The target was the putative copper-exporting P-type ATPase A from Methanosarcinaceae, possibly a single domain of it. Its site consisted of two neighbouring patches: a cysteine-bearing loop running into a helix, and a second loop just beyond the end of another helix.

Target sequence: MTQEIININGMMCGHCQATVEKAIKAVKGVKNVKVDLEKKQAAVEYDDAATDMSKIKKAVTDAGYEVVV

Starting binder, a nanobody: QVQLQESGGGLVQAGGSLRLSCAASGRTSDIDVMGWFRQAPGKEREFVATVAVSDGDIVYADFVKGRFTLSRDNAKNMVYLQMNSLKPEDTAVYYCGALSWNPSLRPPRNEFYWGQGTQVTVSS

Folding the sequences together gives this model.
Amino acid sequence: MTQEIININGMMCGHCQATVEKAIKAVKGVKNVKVDLEKKQAAVEYDDAATDMSKIKKAVTDAGYEVVV
Amino acid sequence: QVQLQESGGGLVQAGGSLRLSCAASGRTSDIDVMGWFRQAPGKEREFVATVAVSDGDIVYADFVKGRFTLSRDNAKNMVYLQMNSLKPEDTAVYYCGALSWNPSLRPPRNEFYWGQGTQVTVSS
């Protein structure tokens, strides 16, 4: 079980938070996600045998939010 | 592509009320979320209240605690913030913000549009 932080631009409100949490949670292998609007971060817990950060980051960008590299 | 104009700010005593208005113009059909944000001196801009255009769902920040009410007039592309029981801690510049999908960006992404802001000052 792997825990990672993603820095994400463009999340300014509760609707943004809900959208990003939903998008990350829909990725198979993701166990938990928590978005912090003040820190502009998503804390993600996932099974690295089932998925990876590349797929999780793609879910964020497909939802219309920018991953900070 | 989206222009926002706030009004209704001013100076009030603690416990008082103000009503903020925001008019959207330009490409308003692409607005997904609209609402209010604030920025106090030395602090980052923080979310106050927003409404999803598609279903009318409203989310308030925790500090609002029932004191503020967001409403909108879809026909006029207007949102309002009724602020009651104001406290000195509510002193800030209040911004109207709108979230819209921008397919012209590379990569395409959501973009927030902001008004110029309206000052709200609450004296003790």
């Amino acid at each position: 079980m792997t825990q990672e932080i993603i820095n994400i631009n463009g999340m300014m409100c509760g609707h943004c938070q809900a959208t990003v949490e939903k998008a990350i949670k829909a990725v198979k292998g993701v166990k938990n996600v928590k978005v912090d609007l003040e820190k502009k971060q998503a804390a993600v817990e996932y099974d690295d045998a089932a998925t990876d950060m590349s797929k999780i980051k793609k879910a964020v960008t497909d939802a219309g939010y920018e991953v900070v590299v | 592509q989206v222009q926002l104009q706030e009004s209704g700010g001013g100076l009030v005593q603690a416990g008082g009320s103000l009503r903020l208005s925001c008019a959207a113009s330009g490409r308003t059909s692409d607005i997904d979320v609209m609402g209010w944000f604030r920025q106090a001196p030395g602090k980052e801009r923080e979310f106050v209240a927003t409404v999803a255009v598609s279903d009318g769902d409203i989310v308030y920040a925790d500090f609002v605690k029932g004191r503020f009410t967001l409403s909108r007039d879809n026909a006029k592309n207007m949102v309002y913030l009724q602020m009651n029981s104001l406290k000195p801690e509510d002193t800030a510049v209040y911004y109207c913000g709108a979230l819209s999908w921008n397919p012209s960006l590379r990569p395409p992404r959501n973009e927030f549009y902001w008004g110029q802001g309206t000052q709200v000052t609450v004296s003790s």

Residues are numbered sequentially along each chain, not by an antibody scheme. All structures and binding outcomes here were computer predictions, and none was measured.

At the start, the nanobody's CDR1 and CDR2 surrounded target H15, framework residues covered target M12, C13 and G14, and CDR3 reached both patches, including target A63 and G64. Each step mutated the best design so far, called the current lead, and was compared with it.

## Step 1: positions 50 and 52

T50->Y and A52->L changed two CDR2 residues that touched target H15. Binder T50 hydrogen-bonded to it and also met target C13. Applied to this binder, the pair yielded a looser predicted binder and was dropped. The variant could not be placed reliably, but two larger side chains may have crowded the histidine.

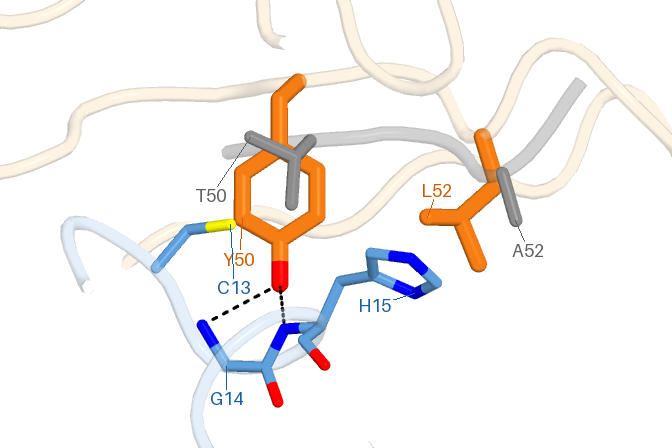
T50->Y and A52->L near target C13, G14 and H15, with old side chains gray, new ones orange and target residues blue. The close-ups each come from a single predicted structure, whose polar contacts are dashed; the description keeps to bonds found in a majority of the models.

## Step 2: position 109

R109->N shortened a CDR3 residue that lay against target G64. Predicted affinity stood below that of the current lead, so the arginine stayed. No dependable complex emerged. Asparagine lacks both arginine's reach and its charge, and either loss could have mattered.

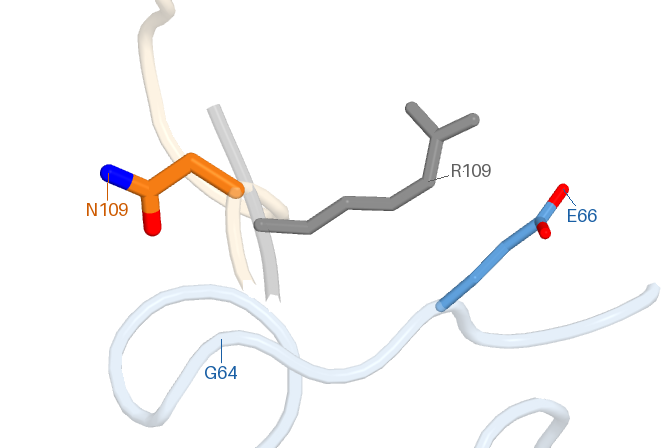
R109->N near target G64 and E66.

## Step 3: positions 57, 99 and 109

D57->A and L99->A were combined with R109->N. Binder D57 hydrogen-bonded to target H15, L99 grazed target C16 and Y65, and R109 touched target G64. The trio made for a much worse predicted binder, of uncertain pose, and was discarded. Since R109->N alone had cost less, one or both alanines probably added harm, perhaps by removing the aspartate's hydrogen-bonding side chain.

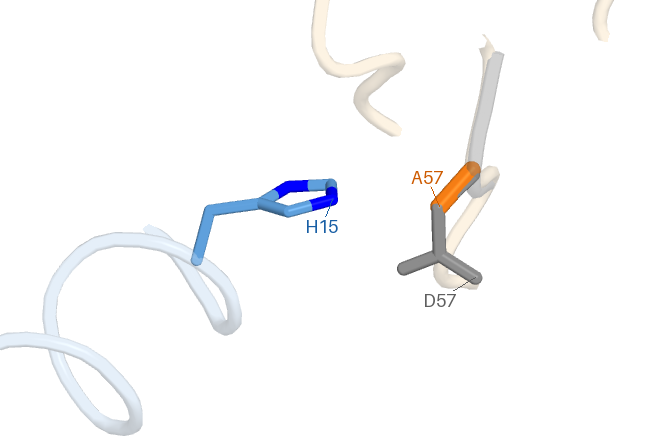
D57->A beside target H15, with the variant overlaid on the earlier design's pose.

## Step 4: positions 101 and 110

W101->T and N110->W altered two CDR3 residues resting against target G64. Binder N110 also hydrogen-bonded to the backbone of target A63 and G64. Introducing them decreased predicted affinity, and neither was kept. With no trustworthy pose, lost coverage at 101 could not be told apart from excess bulk at 110.

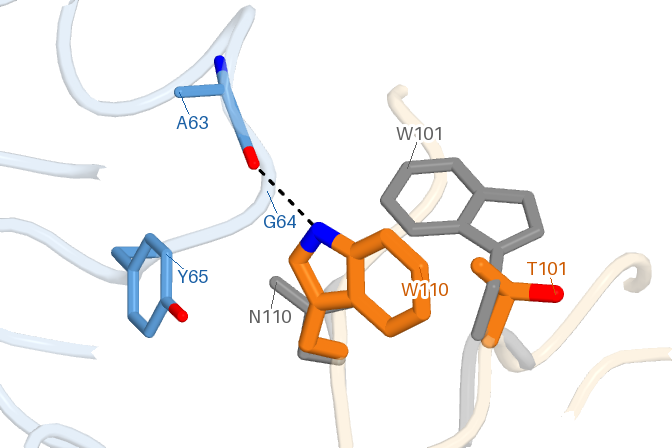
N110->W and W101->T near target A63, G64 and Y65.

## Step 5: positions 33, 109 and 110

V33->D, R109->E and N110->P involved both patches. Binder V33 touched target H15, while R109 and N110 met target G64, the latter through a backbone-to-backbone hydrogen bond. Together they yielded a much looser predicted binder and were set aside. The arrangement was unresolved, though proline has no backbone NH to donate and two new acids may have been poorly accommodated.

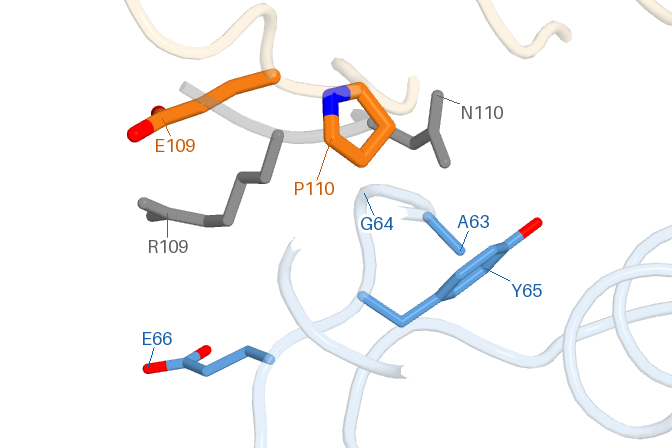
N110->P and R109->E near target A63, G64, Y65 and E66, with the variant overlaid on the earlier design's pose.

## Step 6: position 109

R109->E, this time alone, reversed the charge of the binder residue beside target G64. Expected affinity fell below the current lead's, and the mutation was dropped. No firm pose was found. Repulsion from nearby target E66 was conceivable, but neutral asparagine had also lost ground, suggesting that arginine itself contributed something.

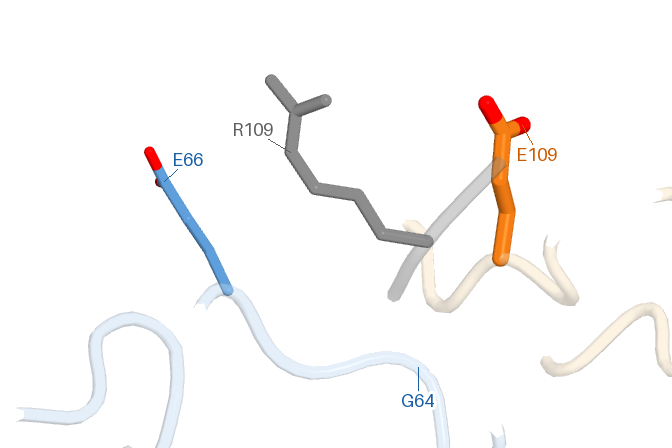
R109->E near target G64 and E66.

## Step 7: positions 110 and 112

N110->G and F112->T trimmed two CDR3 side chains. Binder N110 bonded to the backbone of target A63 and G64, and F112 lay against target M12 and C16. The pair made for a much worse binder in the prediction and was not retained. The complex was poorly defined, plausibly because CDR3 had lost support at both patches.

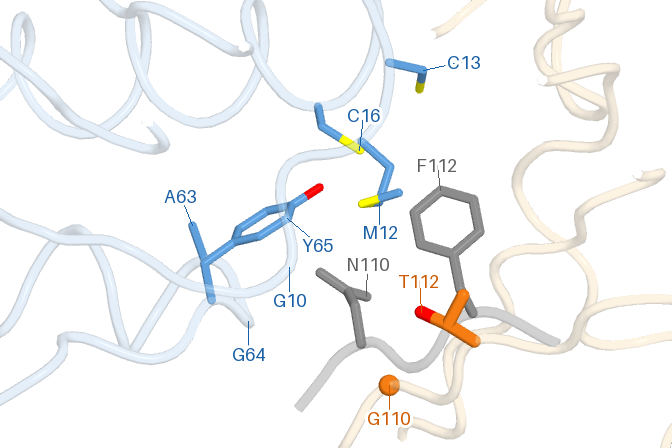
N110->G and F112->T near target M12, C16, A63 and G64, with the variant overlaid on the earlier design's pose.

## Step 8: positions 50 and 57

T50->R and D57->T replaced both binder residues that hydrogen-bonded to target H15. Introducing them sharply decreased predicted affinity, so the current lead stood. The variant found no convincing placement. A long arginine may not have fitted where threonine had, and losing the aspartate may also have hurt.

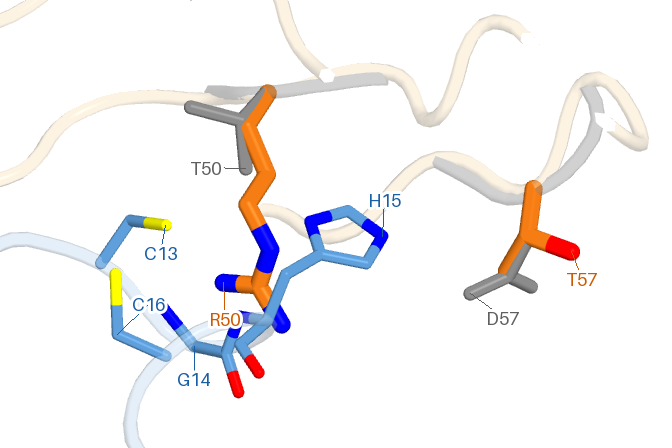
T50->R and D57->T near target C13 and H15, with the variant overlaid on the earlier design's pose.

## Step 9: positions 50, 52 and 112

T50->I, A52->Y and F112->L came next. Binder T50 and A52 flanked target H15, and F112 covered target M12 and C16. The set yielded a far looser predicted binder and was abandoned. No pose was clear enough to interpret, leaving a lost hydroxyl, added bulk and a missing aromatic ring all as possible causes.

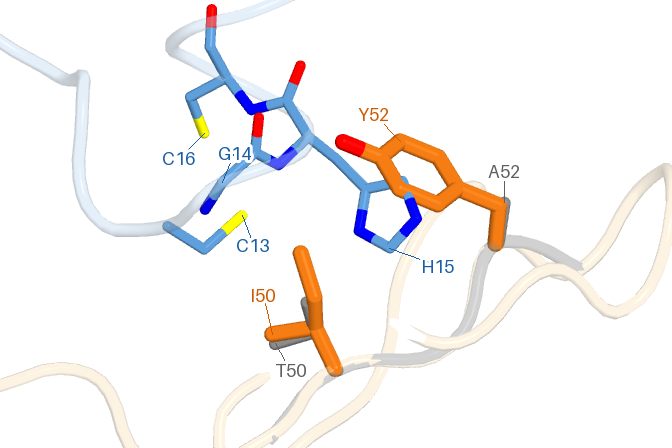
A52->Y and T50->I near target C13, G14, H15 and C16, with the variant overlaid on the earlier design's pose.

## Step 10: position 59

V59->K lengthened a CDR2 residue that touched target H15. Predicted affinity stood far above that of the current lead, and this variant took its place. Binder K59 now lay along target G14 as well as H15. Lysine's flexible hydrocarbon stem probably covered the exposed glycine surface that valine could not reach. No salt bridge appeared to account for the gain.

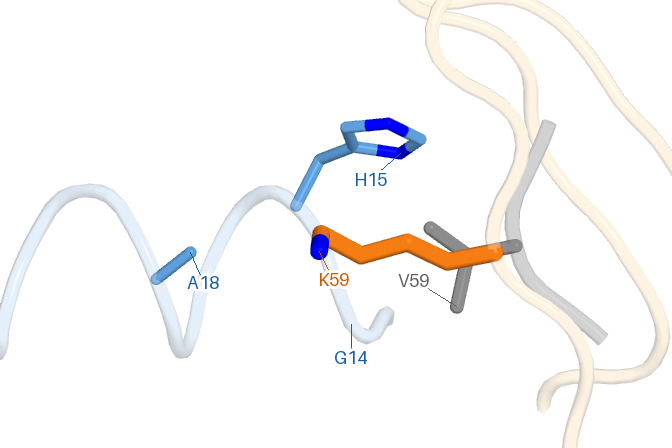
V59->K near target G14, H15 and A18.

## Step 11: position 110

N110->I put a branched hydrocarbon in place of the binder asparagine bonded to the backbone of target A63 and G64. It made for a much worse predicted binder and was rejected. I110 touched target Y65 but kept none of those bonds. Binder W101 gained a hydrogen bond to target A63, yet both it and R109 left target G64, and binder F112 left target C16. Isoleucine's branching close to the backbone may have displaced the loop.

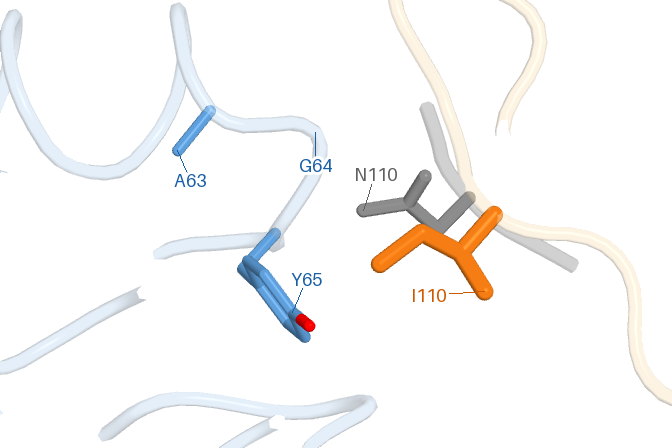
N110->I near target A63, G64 and Y65.

## Step 12: position 50

T50->I, now alone, removed the binder hydroxyl beside target H15 and C13. Introducing it greatly decreased predicted affinity, so threonine remained. Although no reliable structure resulted, isoleucine is larger and cannot hydrogen-bond through its side chain. This position therefore seemed to need something small and polar.

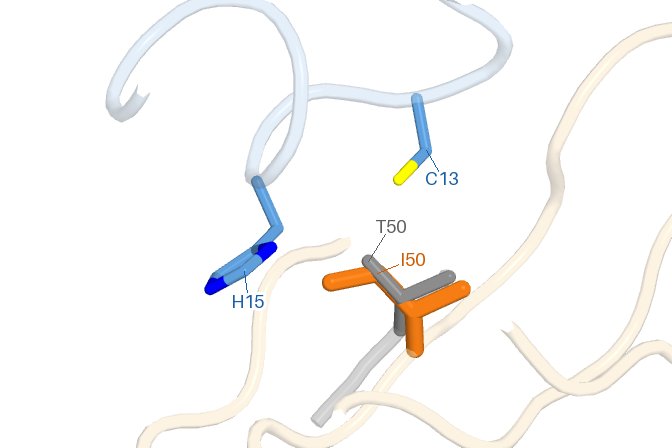
T50->I near target C13 and H15.

## Step 13: positions 100, 101 and 112

S100->V, W101->F and F112->W all lay in CDR3. Binder S100 had no lasting target contact, W101 touched target G64, and F112 met target M12 and C16. They yielded a tighter predicted binder, which became the current lead. W112 kept both contacts, added target C13 and hydrogen-bonded to the backbone of target G10. V100 stayed out of the interface, and F101 only brushed target G64. Tryptophan's broader ring and NH donor offered the likeliest explanation, though that mutation was not isolated.

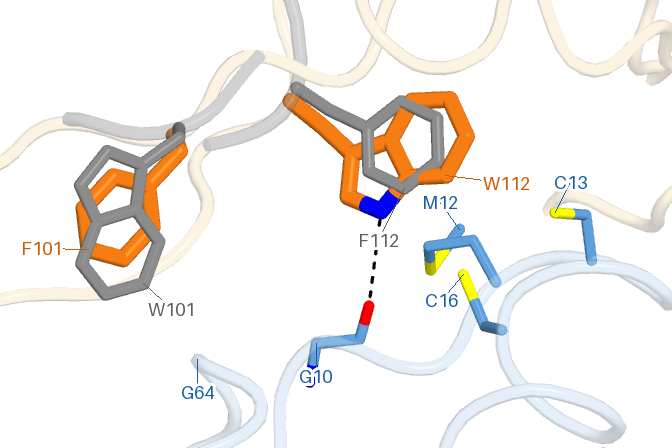
F112->W and W101->F near target G10, M12, C13, C16 and G64.

## Step 14: positions 33 and 110

V33->T changed a binder contact with target H15, and N110->R replaced the residue bonded to target A63 and G64. Computed affinity stood below the current lead's, and both were dropped. T33 still touched target H15. R110 kept the bond to target A63 and the backbone pairing with G64, and reached Y65, but lost the other bond to G64. These modest differences did not clearly explain the decline.

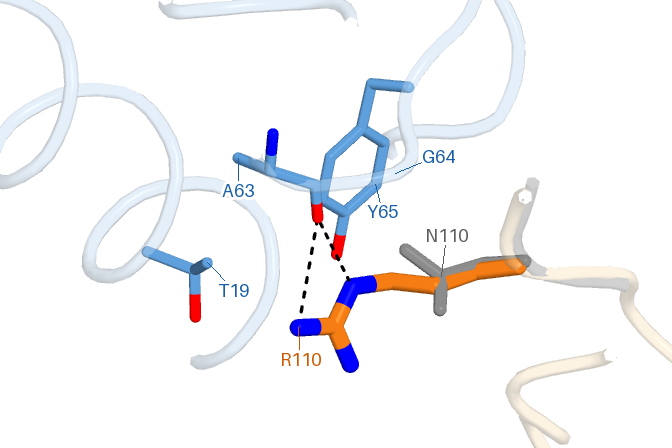
N110->R near target T19, A63, G64 and Y65.

## Step 15: positions 108 and 109

P108->G and R109->A reduced adjacent CDR3 residues. Binder P108 skimmed target T61 and G64, while R109 rested against G64. The pair made for a much worse predicted binder and was not carried forward. G108 only glanced off target T61, G64, Y65 and E66, and A109 made just faint contact with G64. Losing the arginine's surface, the proline's rigidity or both may have loosened the loop.

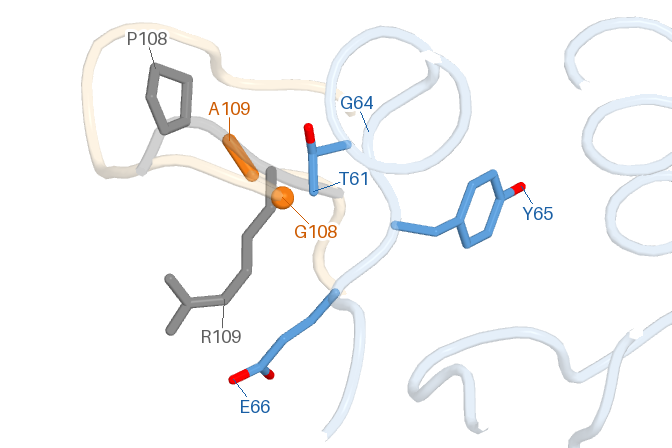
P108->G and R109->A near target T61, G64, Y65 and E66, with the old binder overlaid on the new pose.

## Step 16: positions 50 and 110

T50->S and N110->F revisited binder T50, which met target C13 and H15, and N110, which bonded to target A63 and G64. Introducing them increased predicted affinity, and the variant became the current lead.

S50 kept the hydrogen bond to target H15 but no longer touched C13. F110 gave up asparagine's side-chain bonds, retained the backbone pairing with target G64 and lay against G64 and Y65. Binder F47 also reached target L37 and binder W112 settled against target G10, although binder E46 came near the like-charged target E38. A flat ring may have suited the glycine and tyrosine surface, or serine may have eased the fit. Neither was tested alone.

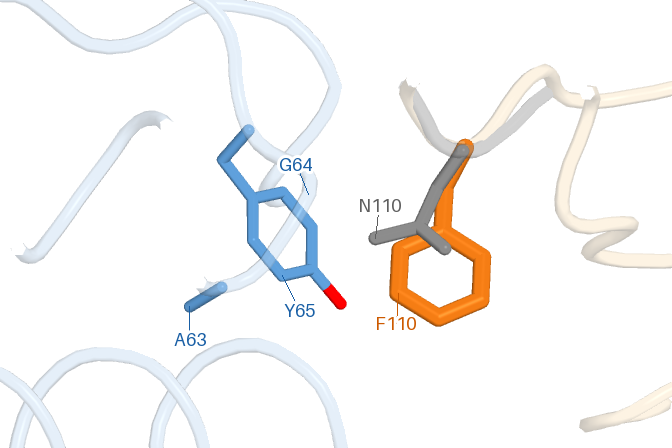
N110->F near target A63, G64 and Y65.

## Step 17: positions 33, 59 and 109

V33->N, K59->Y and R109->Y altered binder residues touching, respectively, target H15, target G14 and H15, and target G64. They yielded a much looser predicted binder and were discarded. The pose was too uncertain to assign blame, though rigid tyrosines may have substituted poorly for two long, flexible, positive side chains.

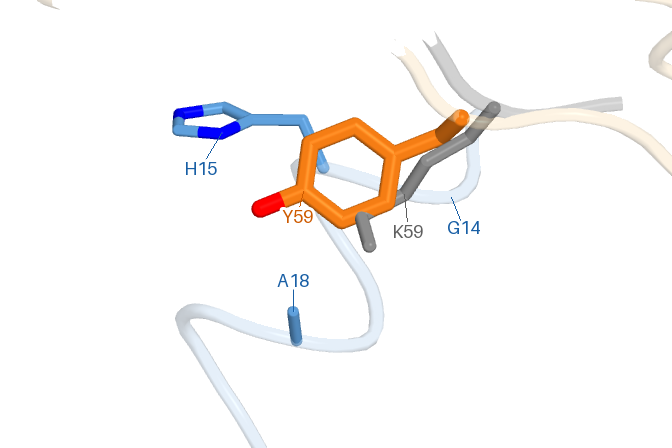
K59->Y near target G14, H15 and A18.

## Step 18: positions 57, 101 and 110

D57->E, F101->L and F110->V were made together. Binder D57 hydrogen-bonded to target H15, F101 brushed target G64, and F110 covered target G64 and Y65. Predicted affinity stood far below the current lead's, so none was kept. E57 retained only the backbone-mediated bond to target H15, and L101 grazed target A63 and G64. V110 preserved its predecessor's contacts, but binder R109 left target G64. Glutamate may have been too long, and valine, branched like isoleucine, may have disturbed the loop.

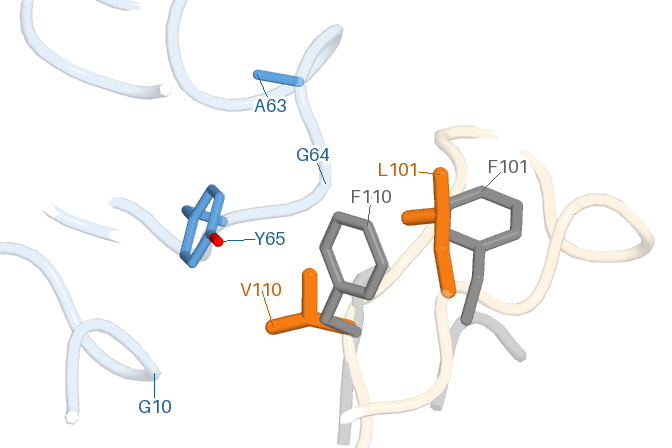
F110->V and F101->L near target G10, A63, G64 and Y65.

## Step 19: positions 33, 105 and 112

V33->I enlarged a binder contact with target H15, L105->A trimmed a residue without consistent target contact, and W112->F changed the ring meeting target G10, M12, C13 and C16. The combination made for a much worse predicted binder and was dropped. It could not be positioned with confidence. Phenylalanine cannot donate tryptophan's hydrogen bond to target G10, but the other mutations may have contributed.

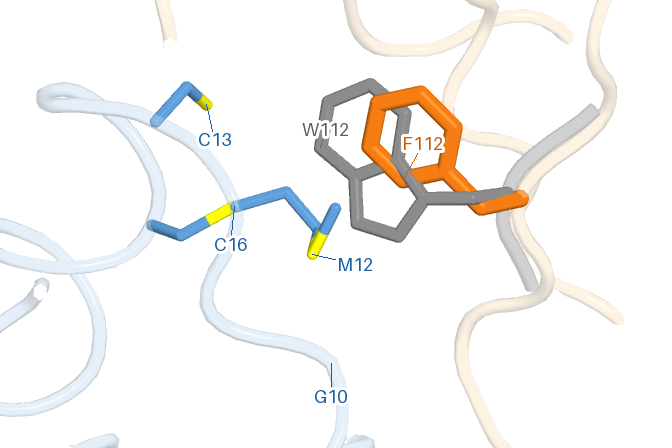
W112->F near target G10, M12, C13 and C16.

## The best design and what the target wanted

The best design came from step 16 and carried T50->S, V59->K, S100->V, W101->F, N110->F and F112->W. Its modelled interface was confident, and it was predicted to bind far better than the start.

Final sequence: QVQLQESGGGLVQAGGSLRLSCAASGRTSDIDVMGWFRQAPGKEREFVASVAVSDGDIKYADFVKGRFTLSRDNAKNMVYLQMNSLKPEDTAVYYCGALVFNPSLRPPRFEWYWGQGTQVTVSS

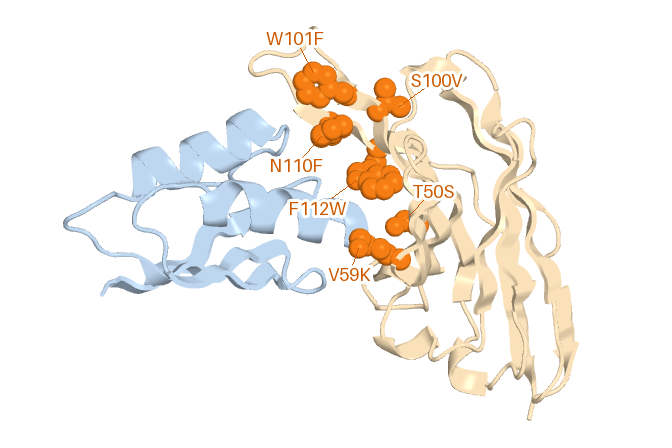
The whole final complex, with the target pale blue, the binder pale orange and side chains that differ from the start as orange spheres.

Around target H15, the predictions favored a small hydroxyl side chain at binder 50, aspartate at 57 and lysine at 59, the only gain traced to a single mutation. Binder V33 and A52 completed this patch, and every variant replacing either fared worse, always alongside other mutations.

Over target G10, M12, C13 and C16, they favored a broad aromatic with a hydrogen-bond donor, tryptophan, at binder 112. Framework residues F37, F47 and W114 added hydrophobic cover nearby and were never varied. At target G64 and Y65, they favored arginine at binder 109 and a residue at 110 that preserved the backbone pairing, with phenylalanine in the best design.

The predictions argued against bulk at binder 50 and 52, shorter or acidic residues at 109, isoleucine and probably valine or proline at 110, and a smaller side chain at 112.